Engineer: The target is the C-terminal domain-containing protein of large ribosomal subunit protein bL9, from a Gammaproteobacteria bacterium.
Target sequence: MNYLWQKPSVKARKISISIKANAQESGSLFGSVGNLDILEALHAEGAEFVTKSSIILPDGPIKEVGEFAVNVELHPEIVKSINVEVLPA
Starting nanobody, with both chains numbered straight through: QVQLQESGGGLVQAGGSLRLSCAASGITGPVLAMAWYRQTPGKQRERIAIIRIDGSTDYVDSVKGRFTISRDDAKNTMYLQMNSLIPEDTAVYYCNLVLDEDDGWATFWGRGTQVTVSS

Modelled complex:
């Protein structure tokens, strides 16, 4: 066992995710981006500590391309603001 | 910095039990979650159990009812109680810890401990 050769752990420095969705030329989505879509994207980034109920969408699902600040409540005292970028597919 | 040390692995007969421990040191903020992963040769590392900051837990189906994750916050130590072991449980078991940070999170891994279940 050789502790001197352990590699540093990877850090997530900025919380930002990208989700591709089918969009009209206007930027309106044919569908929407909801809690489950955001959850799946976060889990793909390794954030398995997040659950569906952690994700706060007070105005409902996202219906257009753009950048959206989304709160992730991990604990009453720990709320992360993440950037969700919705891009045309 | 944060270090994770697994212990409690070894050779056990089928039907037996083991208790894995993961001692954490160098923690500088809230722990968002701790988890156990396992890996067999030729396969990807699989998360088998997680305990989150709010106390919620999840398990993969293959270990539900047999394995229990827990933690002792005073000792910064996580445990995995493994009961009714079967040869398919043979793997290297890794401790995982996620630390809260101002603009994200940091993930840390232990070096792993071998569990071998003989028939």

Analyst: Every structure here, and every effect on binding, comes from a structure prediction model and not from a laboratory test.

Engineer: Take A to F at position 33, in CDR1, together with T to W at position 107, in CDR3. Would this mutant hold the target more firmly?

Analyst: No, less firmly, according to the prediction, so the starting design stays the baseline. In it, A33 rests on the target's F49, and T107 pairs backbone to backbone with the target's V10. F33 reaches E48 as well as F49, while W107 lies against R13, G46 and F49 and its side chain bonds to G46's backbone. But the pose shifts, and R52, G104 and W105 each lose a hydrogen bond to the target. Two much bulkier side chains may simply not fit without that shift.

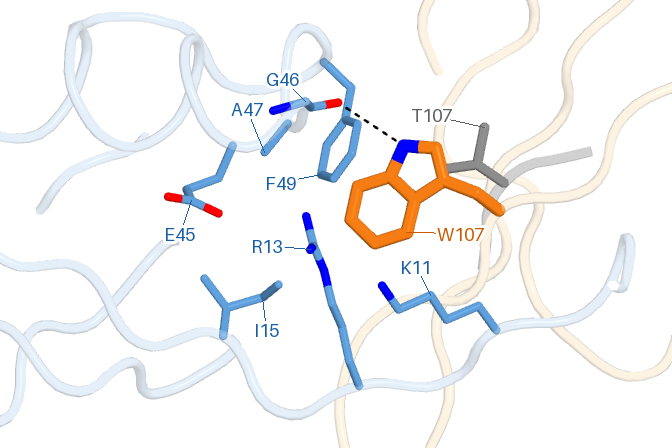
T to W at position 107, with the old side chain in gray, the new one in orange and target residues including R13, G46 and F49 in blue. Here and below, any dashes link polar atoms that lie close in one sampled model; the text follows the consensus of the predictions, so the two can differ.

Engineer: How does the mutant with D to S at position 102 and D to N at position 103, both in CDR3, fare against the baseline?

Analyst: It is predicted to fare about equally, and the baseline is kept. Residue 102 only grazes the target's K80 before and after. D103 has slight contact with A12, R13, K14 and I15; N103 settles against R13. Meanwhile W105 loses its backbone pairing and its packing with A12. The gain and the loss may roughly cancel.

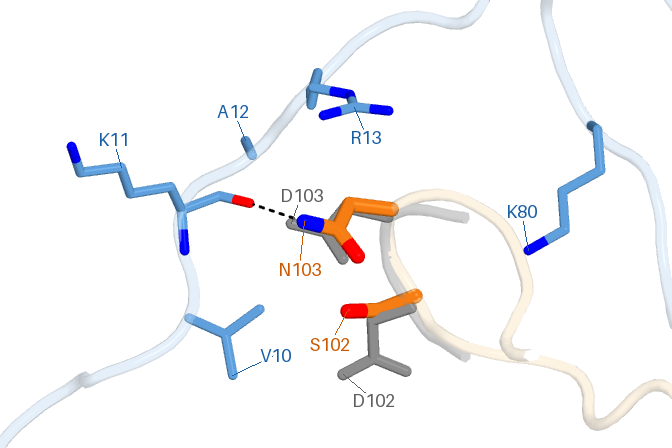
D to N at position 103 and D to S at position 102, with the old binder laid onto the new pose, near target residues R13 and K80.

Engineer: What do D to E at position 103 and T to D at position 107 do to the strength of the complex?

Analyst: They are predicted to strengthen it, and this mutant becomes the baseline. E103 now pairs through its backbone with the target's R13 and K14, where D103 made only slight contact. D107 pairs with S9's backbone instead of V10's. G104 gains a backbone pairing with R13, and W105 moves from A12 onto R13. Acidic side chains plausibly suit this basic stretch of the target, though the two edits are not tested apart.

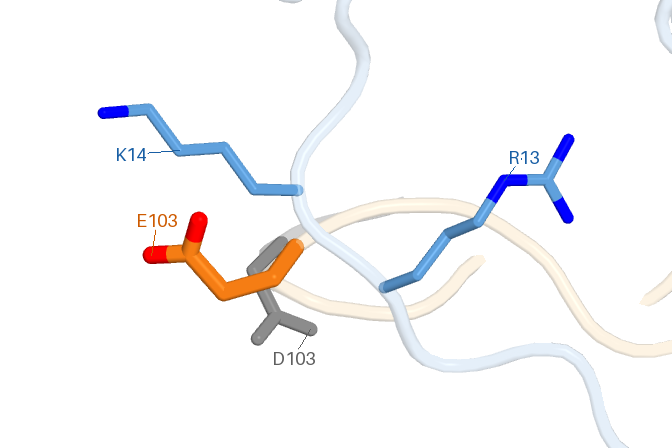
D to E at position 103, beside target residues R13 and K14.

Engineer: Next, R to S at position 52, in CDR2, with G to D at position 104, in CDR3. Does the binder hold on more firmly?

Analyst: No, far less firmly, the model predicts; the baseline is unchanged. R52's side chain bonds to E48's backbone on the target and lies over F49 and T51, whereas S52 only skims F49. G104 bonds through its backbone to R13 and K80; D104 loses both bonds and sits against I15. The pose shifts, and E103 loses its pairings too. Serine is probably too short to replace arginine here, but the share owed to each edit is unknown.

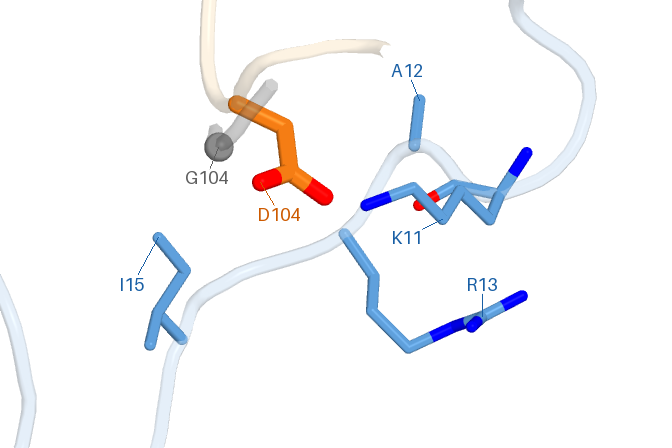
G to D at position 104, near target residues R13 and I15.

Engineer: How does S to V at position 56, in CDR2, with W to N at position 105, in CDR3, compare with the baseline?

Analyst: It fares far worse in the prediction, and the baseline stands. V56 gains a little packing on the target's T51, which S56 scarcely meets. W105 covers R13, I15, A47 and F49; N105 keeps only F49. The pose shifts, and E103 and G104 lose backbone bonds. A small polar side chain likely fills this partly greasy site poorly.

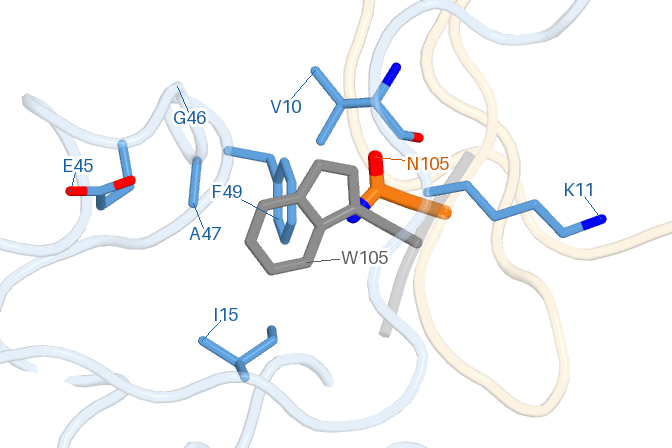
W to N at position 105, among target residues I15, A47 and F49.

Engineer: What do E to D at position 101 and W to Y at position 105, both in CDR3, do to the complex?

Analyst: They strengthen it, by the model's estimate, and the mutant is the new baseline. D101 keeps what E101 has: contact with the target's A12 and a backbone bond to K80. Y105 still covers R13, I15, A47 and F49, and adds a backbone pairing with R13. E103 and G104 lose theirs with that stretch. Tyrosine, smaller than tryptophan but still aromatic, may fit the site better, though E101D could contribute.

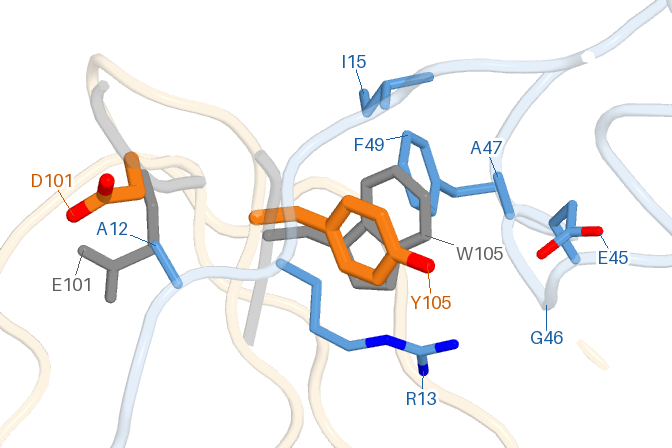
W to Y at position 105 and E to D at position 101, near target residues A12, R13, A47 and F49.

Engineer: With D to T at position 100 and G to L at position 104, again in CDR3, is the grip firmer?

Analyst: No, much weaker, in the model's view, and the baseline remains. D100 forms a salt bridge with the target's K80; T100 rests on I78 instead. G104's backbone bond to K80 goes, while L104 gains packing on I15, V72, L74 and K80. The pose shifts, and L32 and A33 lose contacts. Threonine has no charge to offer K80, which probably costs something, yet the new packing shows that more contact need not mean a better prediction.

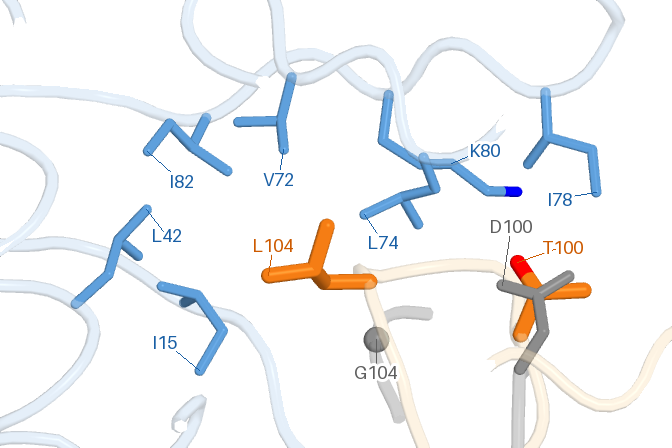
G to L at position 104 and D to T at position 100, around target residues I15, L74, I78 and K80.

Engineer: How does the mutant with L to F at position 32, in CDR1, and D to G at position 101, in CDR3, fare?

Analyst: Far worse than the baseline, as predicted, so nothing carries forward. L32 sits among the target's F49, L74 and I78, and D101 touches A12 and bonds to K80 through its backbone. For the mutant, the model gives no placement reliable enough to read contacts from. The cause therefore stays open, as does which edit matters more.

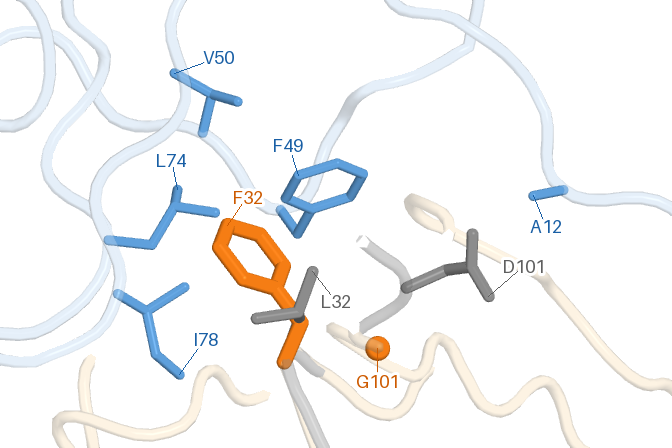
L to F at position 32 and D to G at position 101, with the mutant laid onto the earlier design's pose, near target residues A12, F49, L74 and I78.

Engineer: What about E to D at position 103 with Y to D at position 105, both in CDR3? What happens to the strength of the complex?

Analyst: It is predicted to weaken greatly, and the baseline stays. E103 lightly touches the target's R13 and K14; D103 reaches only R13. Y105 loses its backbone pairing with R13 and its cover over R13, I15 and A47, leaving D105 on F49 alone. The pose shifts. A small, charged side chain is likely a poor stand-in for an aromatic one beside I15 and F49.

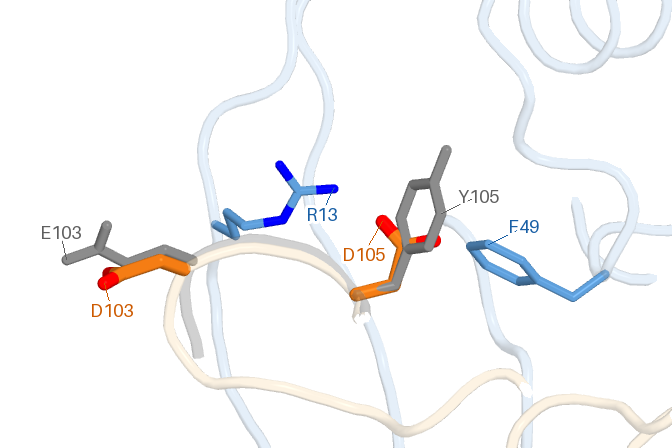
Y to D at position 105 and E to D at position 103, with the old binder laid onto the new pose, near target residues R13 and F49.

Engineer: Would D to E at position 58, in CDR2, and V to Y at position 98, in CDR3, make the binder hold more firmly?

Analyst: Yes, more firmly, by prediction, and this mutant becomes the baseline. Residue 58 has no steady contact with the target in either version. V98 rests on F49, while Y98 covers both E48 and F49. The larger aromatic surface is the likelier source of the gain, although V98Y is not tried alone.

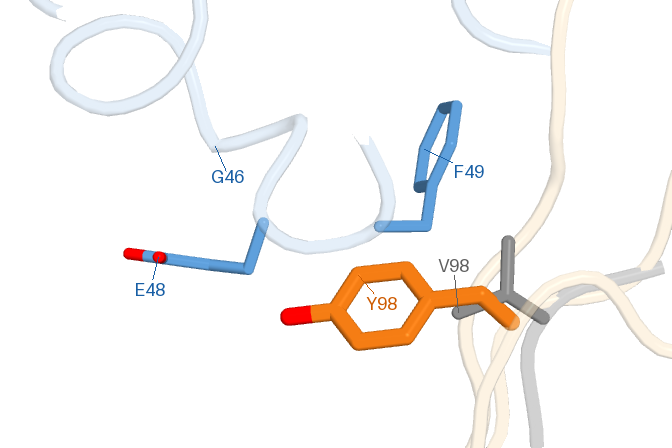
V to Y at position 98, beside target residues E48 and F49.

Engineer: How does R to P at position 52, in CDR2, with Y to F at position 105, in CDR3, compare?

Analyst: It is expected to fare worse, so the baseline holds. P52 loses R52's side-chain bond to E48's backbone and most of its contact with the target's F49 and T51. F105 keeps the backbone pairing with R13 and the packing, but not the side-chain bond to G46's backbone. Neither new side chain can hydrogen-bond, which may explain the drop.

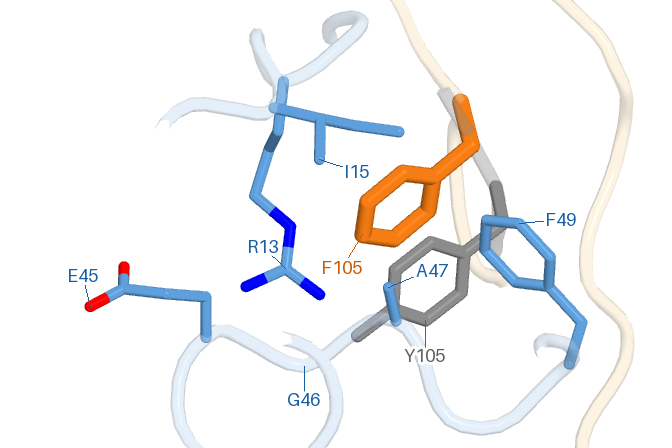
Y to F at position 105, among target residues R13, I15, G46 and F49.

Engineer: What do I to S at position 53 and S to K at position 56, both in CDR2, do to the complex?

Analyst: They weaken it severely in the prediction, and the baseline is retained. I53 packs against the target's H75; S53 only grazes L74 and H75. K56 loses even the faint touch S56 has with T51. R52 and D100 pick up contacts, without rescuing the mutant. Losing the greasy isoleucine side chain is a plausible cause.

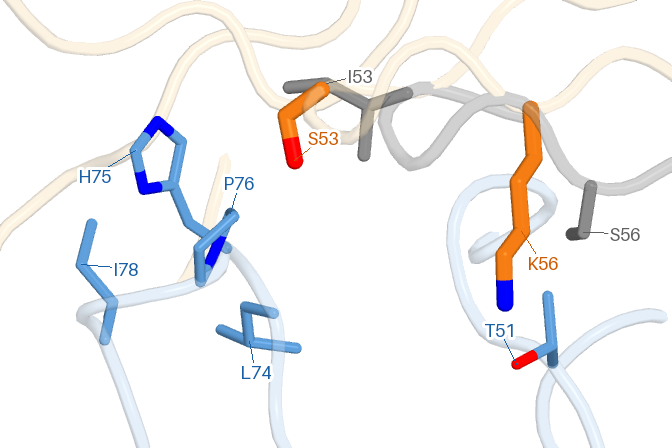
I to S at position 53 and S to K at position 56, near target residues T51, L74 and H75.

Engineer: Does L to M at position 32, in CDR1, with D to Y at position 107, in CDR3, give a firmer hold?

Analyst: No, a far weaker one, the model suggests, and the baseline is kept. M32 stays on the target's F49 and L74 but leaves I78. D107 has a salt bridge with R13; Y107 instead packs on V10 and R13 and pairs with V10's backbone. Losing the negative charge opposite R13 probably hurts, though M32 may share the blame.

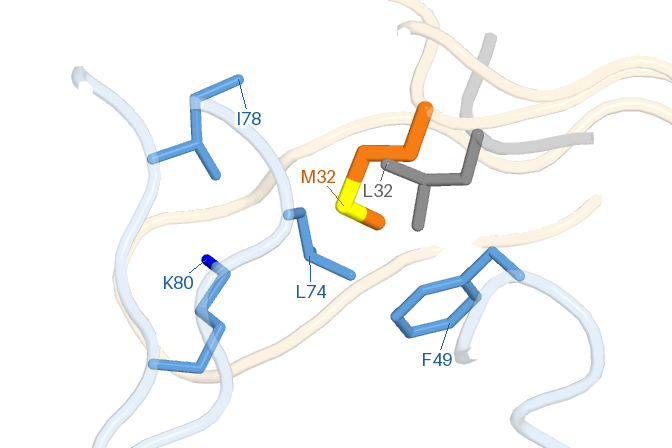
L to M at position 32, near target residues F49, L74 and I78.

Engineer: How does the mutant with I to T at position 53 and S to N at position 56, in CDR2, fare?

Analyst: Worse than the baseline, in the model's ranking, so it is not adopted. T53 trades the target's H75 for L74, and N56 makes the same faint contact with T51 as S56. Threonine is smaller and more polar than isoleucine, which may make it a weaker partner here.

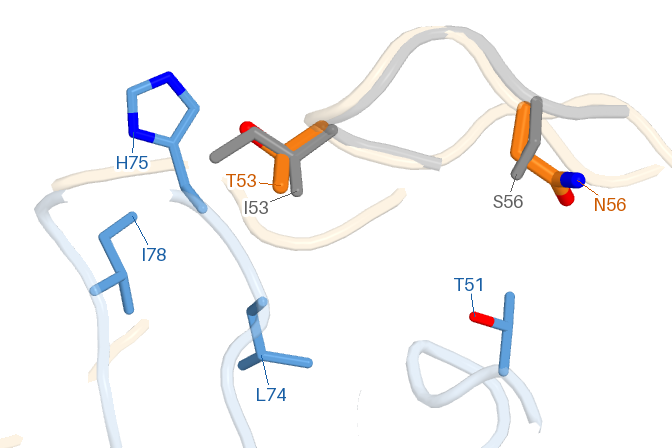
I to T at position 53 and S to N at position 56, near target residues T51, L74 and H75.

Engineer: What do R to K at position 52, in CDR2, and D to F at position 107, in CDR3, do to the strength of the complex?

Analyst: They weaken it greatly, by prediction, leaving the baseline in place. K52 keeps the positive charge and the target's F49, but its side chain bonds to V50's backbone rather than E48's, and T51 is lost. F107 lies against R13 without a salt bridge, and Y98 leaves E48. The missing acid at 107 is a likely factor, but not an isolated one.

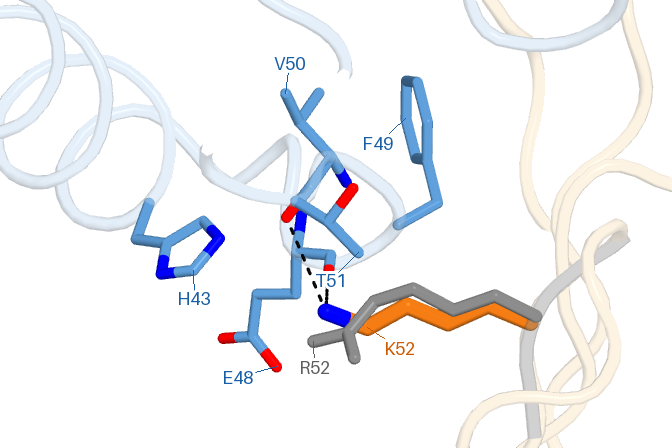
R to K at position 52, near target residues E48, F49, V50 and T51.

Engineer: And A to S at position 33, in CDR1, with I to V at position 53, in CDR2: a firmer hold?

Analyst: No, much less firm, the prediction says, and the baseline stays. S33 still rests on the target's F49, and V53 touches L74 as well as H75. Y98 and Y105 even gain side-chain bonds to the backbones of G46 and E45. These contacts do not explain the drop.

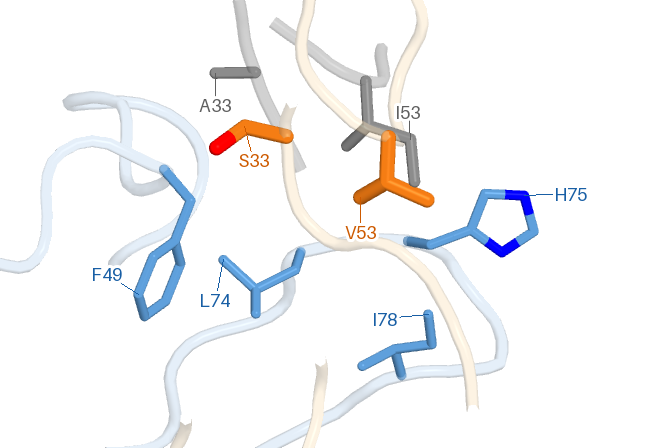
I to V at position 53 and A to S at position 33, near target residues F49, L74 and H75.

Engineer: Which design ends up best, and how does it compare with the start?

Analyst: The baseline set by D58E and V98Y, which also carries D103E, T107D, E101D and W105Y. It is predicted to bind far better than the start, with a confidently modelled interface.
Final design: QVQLQESGGGLVQAGGSLRLSCAASGITGPVLAMAWYRQTPGKQRERIAIIRIDGSTEYVDSVKGRFTISRDDAKNTMYLQMNSLIPEDTAVYYCNLYLDDDEGYADFWGRGTQVTVSS

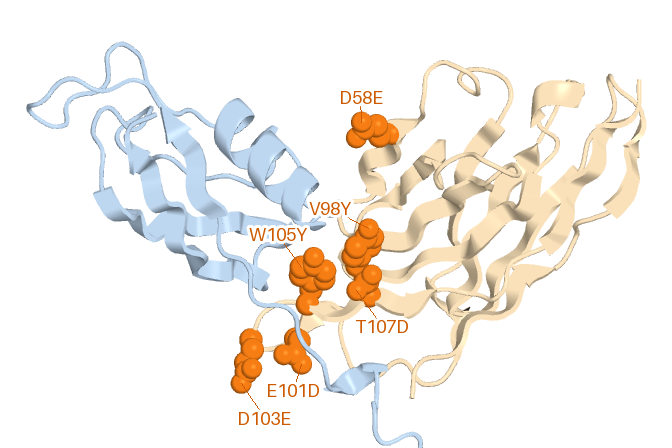
The whole final complex, with the target in pale blue, the binder in pale orange and the side chains that differ from the start as orange spheres.

Engineer: So what does this target want from a binder?

Analyst: The predictions favor an aromatic center in CDR3. Tyrosine at 105 suits the site around the target's R13, I15, A47 and F49; asparagine and aspartate there both come with large losses, and phenylalanine with a smaller one. Tyrosine at 98 widens the cover over E48 and F49.

Around it, they favor acids facing the target's basic residues: D100 toward K80 and D107 toward R13. Tryptophan, tyrosine and phenylalanine at 107 all appear in losing mutants. Glycine at 104 looks worth keeping, since both aspartate and leucine there accompany a shifted pose and a large loss.

In the other loops, the modelled interface keeps leucine at 32 and isoleucine at 53 for greasy contact, a small alanine at 33, and arginine at 52 to reach E48's backbone. Every replacement tried at these four positions sits in a weaker mutant, but always beside a second edit, so each is a cautious preference and not a proven need. The main things to avoid are small polar side chains at 105, the loss of the acid at 107, and added bulk that shifts the pose.